# Editing a nanobody against RecX

The target is the regulatory protein RecX from Bifidobacterium, possibly a single domain of it.

Target sequence: MRLLDAADRPSGALRDRLIDKGYDDETVAAVVDRLIEVGLVDDESYAQSAVRYCVGRLMGYRGAVMELARKGVDRPLAERVCDEARMSGVFEDAAWELGRRSAAKTQGMDPKVRKRRFWSSGGRKGHDAETLRAVAHELFD

Starting nanobody, numbered sequentially along the chain: QVQLVESGGGLVQPGRSLRLSCAASGYKFGLHHLAWYRQAPGKQRELVASITGGGKTKYADSVKGRFTISRDNGKNTVYLQMNSLKPEDTAVYYCNVGFLIYWGQGTQVTVSS

Every structure and binding effect described here is predicted by computation, not measured.

1. Q: What happens when the binder's CDR3 is edited from isoleucine 101 to methionine? A: The variant scores far below the parent, here the starting design. Ile101 packs against the target's Arg52, whereas with methionine the calculation finds no reliable binding pose. A longer, more flexible side chain may fit this spot poorly, but no contacts are available to confirm that.

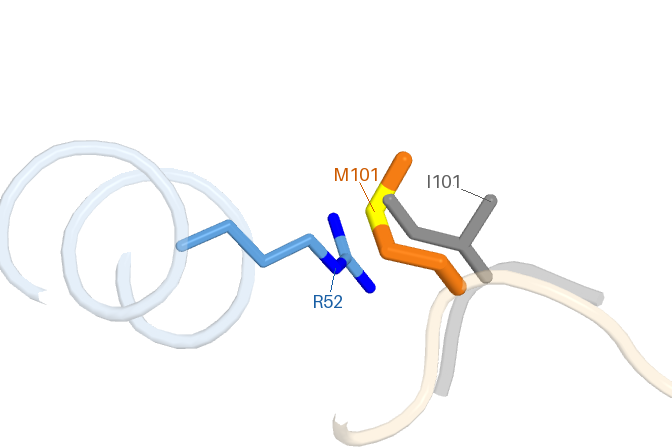
Isoleucine 101 to methionine, laid onto the parent's pose near target Arg52, with the old side chain gray, the new one orange and target residues blue. The close-ups each come from a single predicted structure, whose polar contacts are dashed; the text goes by what most predictions agree on, which may be fewer bonds.

2. Q: Next door in CDR3, how does leucine 100 to isoleucine fare? A: It is strongly disfavored by the calculation. The binder's Leu100 rests against target Gln48, and its isomer leaves the placement of the nanobody uncertain. Isoleucine branches closer to the backbone, so shape may matter here even when size and hydrophobicity stay the same.

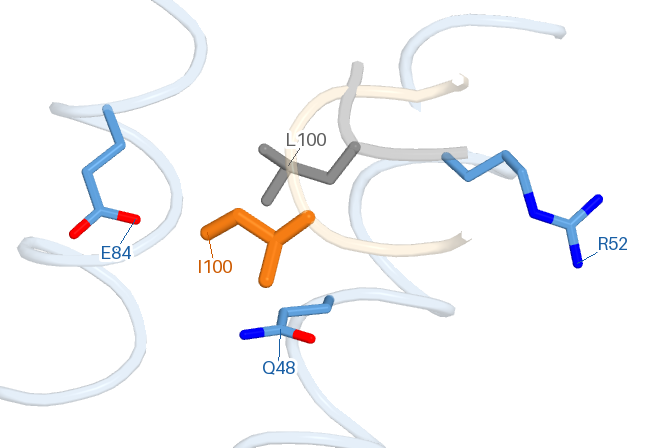
Leucine 100 to isoleucine, with target Gln48, Arg52 and Glu84.

3. Q: What about leucine 100 to glutamine? A: This also scores far below the parent. An amide could in principle hydrogen-bond to target Gln48, yet no dependable complex emerges. Glutamine has no branch near the backbone, so branching alone cannot account for both results.

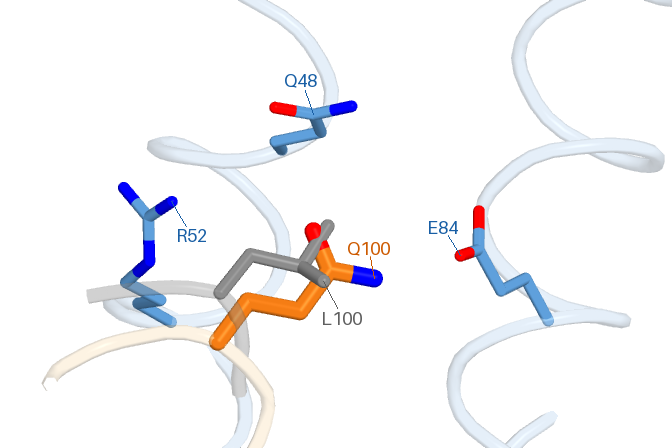
Leucine 100 to glutamine, overlaid on the parent's pose beside target Gln48, Arg52 and Glu84.

4. Q: How do leucine 31 to methionine in CDR1 and serine 50 to lysine in CDR2 do together? A: The calculation heavily disfavors the pair. In the parent, Leu31 only grazes target Asp93 and Arg100, while Ser50 hydrogen-bonds to the backbone of target Met87 and packs against Ser88. The variant has no trustworthy pose. A long lysine could crowd the place of a small serine, though neither edit is tested alone.

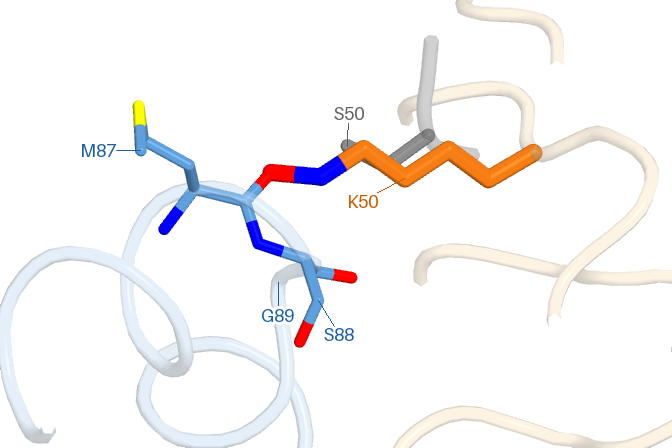
Serine 50 to lysine, with target Met87, Ser88 and Gly89.

5. Q: Back in CDR3, what comes of phenylalanine 99 to tyrosine? A: The variant lands far below the parent and cannot be placed with confidence. The binder's Phe99 packs against target Val51, Glu84 and Ala85, with a backbone hydrogen bond to Arg52. Tyrosine adds only a hydroxyl, which may lack room or a polar partner there.

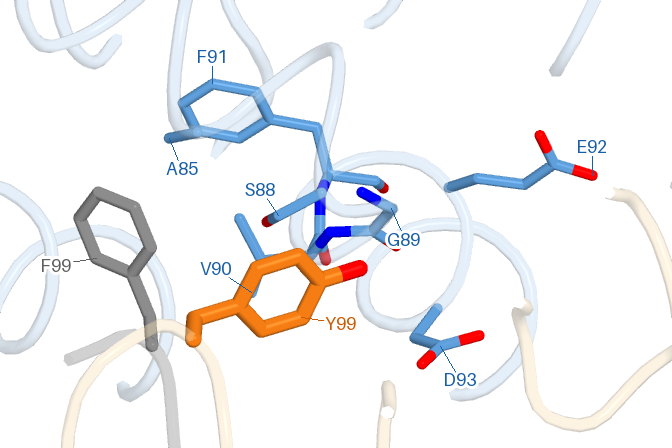
Phenylalanine 99 to tyrosine, set on the parent's pose near target Ala85, Ser88, Val90 and Asp93.

6. Q: What if histidine 33 to valine in CDR1 accompanies leucine 100 to tyrosine in CDR3? A: Together they score far below the parent, and no clear binding mode remains. His33 lies against target Ser88, Gly89 and Val90 and makes a backbone hydrogen bond to Asp93, while Leu100 meets Gln48. Position 100 has already proved sensitive, but either edit could be responsible.

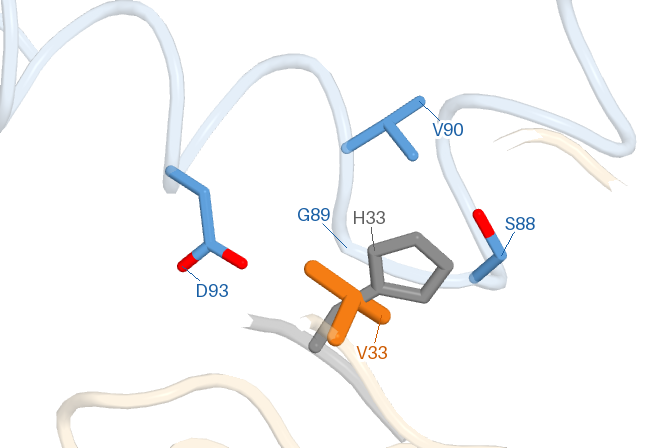
Histidine 33 to valine, laid onto the parent's pose with target Ser88, Gly89, Val90 and Asp93.

7. Q: Where does leucine 100 to threonine stand? A: It is disfavored by a wide margin, with the pose again unresolved. Threonine is shorter and more polar than leucine and may not reproduce its packing on target Gln48. The failure of such different replacements suggests a need for leucine's particular shape.

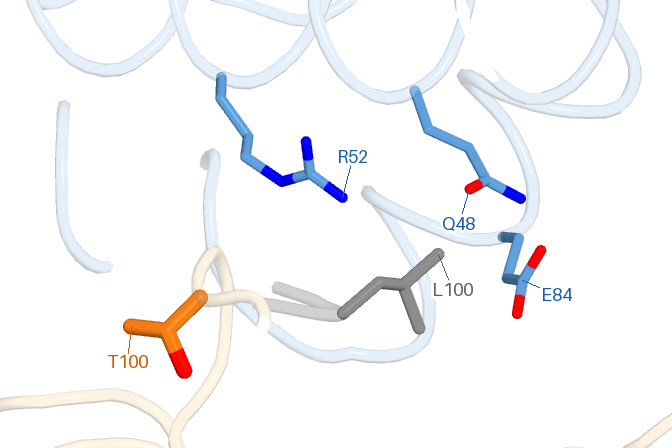
Leucine 100 to threonine, overlaid on the parent's pose with target Gln48, Arg52 and Glu84.

8. Q: In CDR2, what does lysine 58 to asparagine do? A: It scores above the parent. Lys58 hydrogen-bonds to the backbone of target Arg86 and packs on Met87, whereas Asn58 bonds to the backbone of Met87 itself. Elsewhere, the binder's Leu31 gains packing on target Arg100. A short, neutral amide plausibly suits this backbone site better than a flexible, charged chain. The variant becomes the parent.

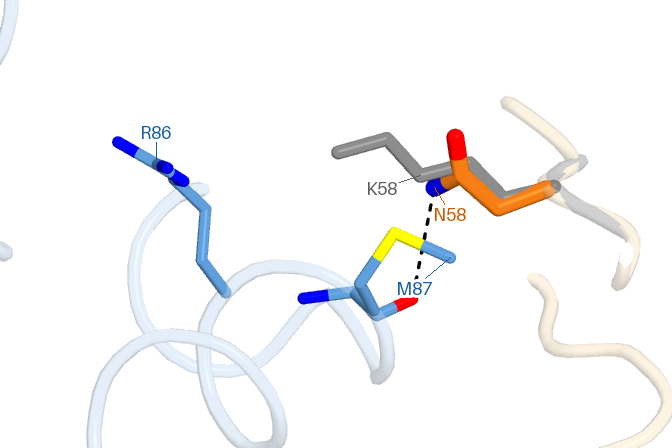
Lysine 58 to asparagine, with target Arg86 and Met87.

9. Q: Also in CDR2, how is glycine 53 to isoleucine received? A: The calculation strongly disfavors it and settles on no convincing complex. The binder's Gly53 makes a backbone hydrogen bond to target Asp93. Glycine permits close approach and unusual backbone angles, and a bulky, branched residue could deny the loop either.

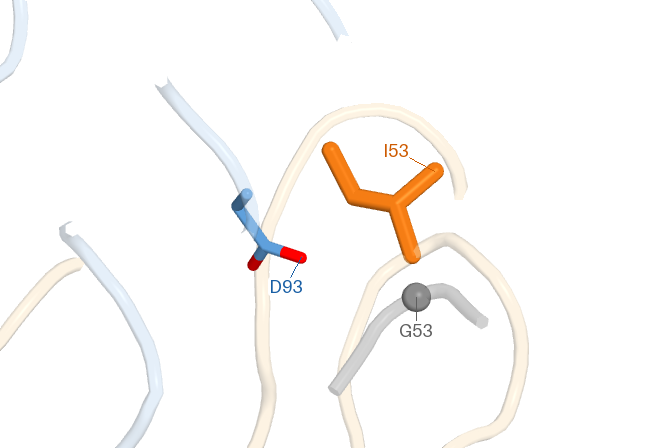
Glycine 53 to isoleucine, with target Asp93.

10. Q: One position earlier, what follows from threonine 52 to glutamate? A: The variant falls far below the parent. The binder's Thr52 packs against target Gly89 and Glu92, but with glutamate the docking becomes uncertain. Repulsion is a likely cause, since the edit brings a negative charge toward target Glu92 and Asp93.

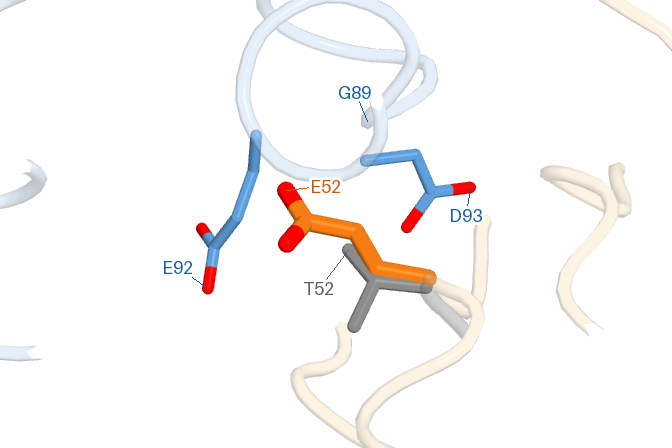
Threonine 52 to glutamate, set on the parent's pose with target Gly89, Glu92 and Asp93.

11. Q: Returning to CDR1, what is the effect of histidine 33 to alanine? A: This edit is favored by the calculation. Ala33 keeps the packing on target Gly89 and the backbone hydrogen bond to Asp93, while giving up histidine's contacts with Ser88 and Val90. Fewer contacts can therefore accompany better predicted binding, perhaps because a methyl group fits this target loop more comfortably than a ring. Ala33 joins Asn58 in the parent.

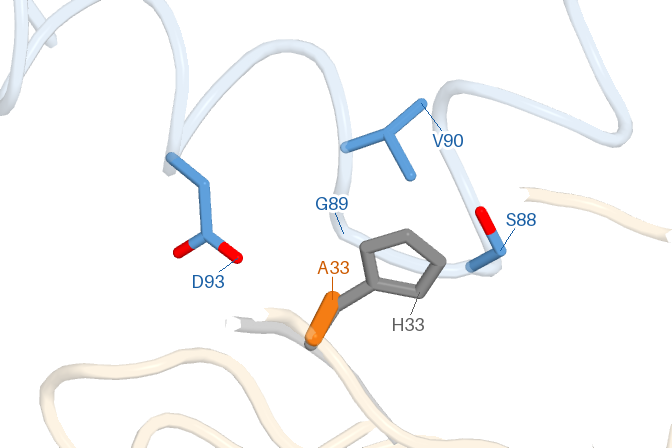
Histidine 33 to alanine, with target Ser88, Gly89, Val90 and Asp93.

12. Q: How do threonine 52 to aspartate in CDR2 and leucine 100 to phenylalanine in CDR3 fare as a pair? A: They score far below the parent. Asp52 still packs on target Gly89, but its charge now sits close to the acidic Glu92 and Asp93. Phe100 meets target Gln48 as leucine does. The binder's Ala33 and Phe99 gain packing on Val90, and Phe99 also on Gln48, but Tyr37 loses its hydrogen bond to target Glu84 and Ile101 leaves target Arg52. Repulsion would agree with the glutamate result, although phenylalanine may share the blame.

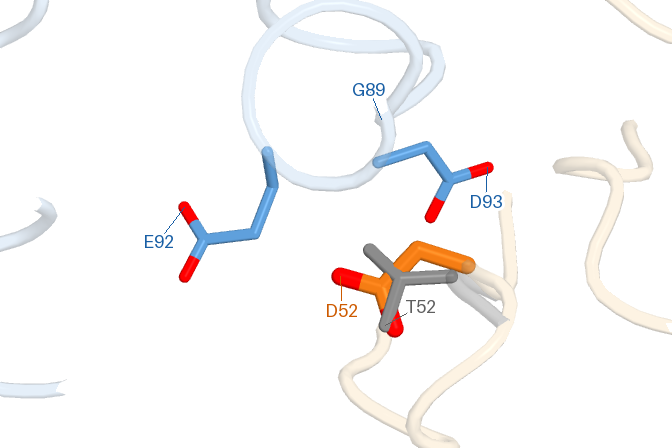
Threonine 52 to aspartate, with target Gly89, Glu92 and Asp93.

13. Q: What does leucine 31 to aspartate bring to CDR1? A: It scores about level with the parent. In this parent, Leu31 only brushes target Asp93 and Arg100. Asp31 forms a salt bridge with that arginine, and the binder's Ala33 gains packing on target Val90. The cost of stripping water from the charges may cancel the benefit of pairing them. The parent keeps leucine.

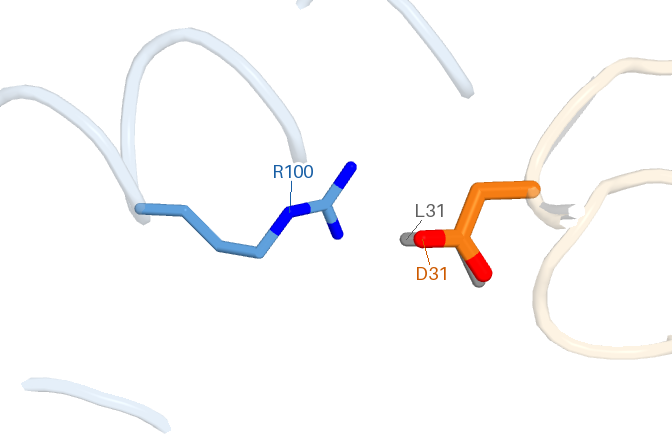
Leucine 31 to aspartate, with target Arg100.

14. Q: What results from glycine 54 to lysine in CDR2 together with isoleucine 101 to aspartate in CDR3? A: The calculation favors the pair, and the pose shifts. Gly54 has no steady contact, whereas Lys54 packs on target Trp96, as a long aliphatic chain can against an aromatic ring. Asp101 hardly reaches target Arg52, where isoleucine packs, so a salt bridge is not the evident explanation. The binder's His32 now packs on target Asp93, its framework Gln44 meets target Glu44, and its Leu47 makes a backbone hydrogen bond to Glu84. Lost are the hydrogen bonds from binder Tyr37 to Glu84 and Gly53 to Asp93, along with Thr52's packing on Glu92. Neither edit can be credited alone, and both are carried forward.

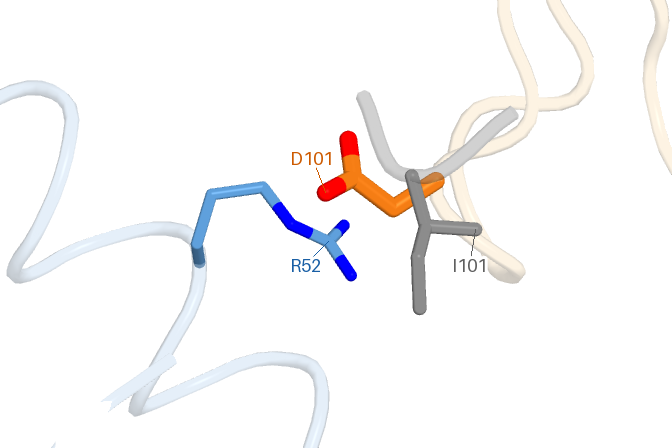
Isoleucine 101 to aspartate near target Arg52, with the old binder laid onto the new pose.

15. Q: At the end of CDR2, how does tyrosine 59 to phenylalanine compare? A: It is neither favored nor disfavored. Both rings make only glancing contact with target Met87, so the hydroxyl seems to contribute little to the interface. Tyr59 stays.

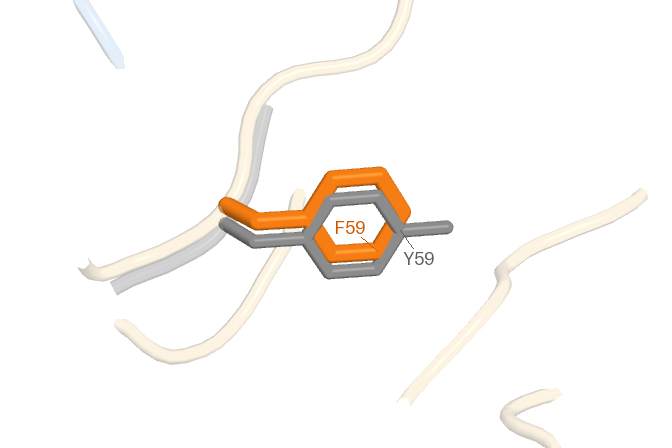
Tyrosine 59 to phenylalanine, with no target residue close enough to be drawn.

16. Q: And threonine 52 to serine, in the same loop? A: The variant roughly ties with the parent. In the shifted pose, the binder's Thr52 lies at the very edge of contact with target Glu92, and so does serine. Removing a methyl group adds no charge and appears to cost little. Thr52 is retained.

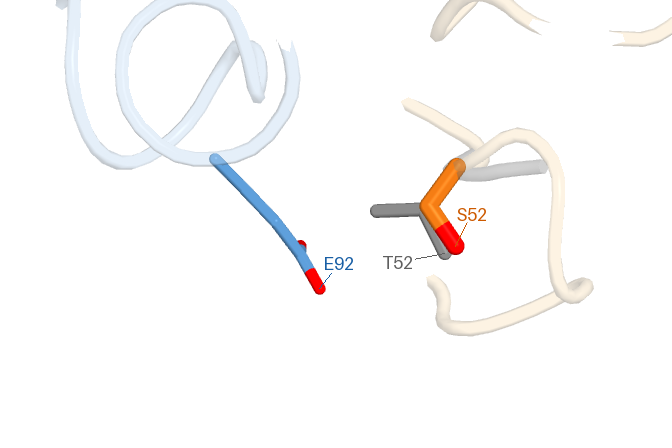
Threonine 52 to serine, with target Glu92.

The best design is variant 14, which carries Ala33, Lys54, Asn58 and Asp101. It scores far above the starting design, and its interface is predicted with confidence.

Final sequence: QVQLVESGGGLVQPGRSLRLSCAASGYKFGLHALAWYRQAPGKQRELVASITGKGKTNYADSVKGRFTISRDNGKNTVYLQMNSLKPEDTAVYYCNVGFLDYWGQGTQVTVSS

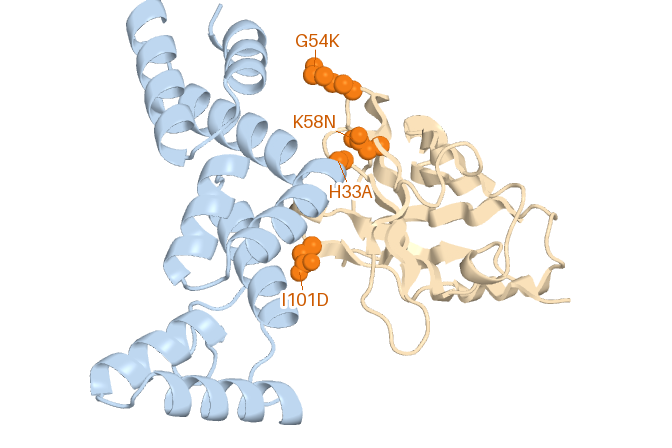
The final complex, with the target pale blue, the binder pale orange and the side chains that differ from the start as orange spheres.

What does this target want from a binder? The predictions favor compact side chains along the target's stretch from Met87 to Asp93. The binder's Ser50 and Asn58 hydrogen-bond to the backbone of Met87, while Ala33 packs on Gly89 and makes a backbone hydrogen bond to Asp93.

Larger side chains supply the surrounding packing. In the final pose, the binder's Phe99 lies against target Val55, Leu58, Asp93, Ala94 and Glu97, and its Leu47 against Glu84, Met87 and Ser88. Binder Leu31, His32 and Gln44 meet target Arg100, Asp93 and Glu44, respectively. Lys54, on target Trp96, is favored in combination with Asp101.

The predictions argue against an acidic residue at binder position 52, bulk at 53, tyrosine at 99, methionine at 101 and replacing Leu100, although all of these are tested only before the pose shifts. They also suggest judging a design by its overall fit, since here a new salt bridge brings no clear gain and a smaller side chain does.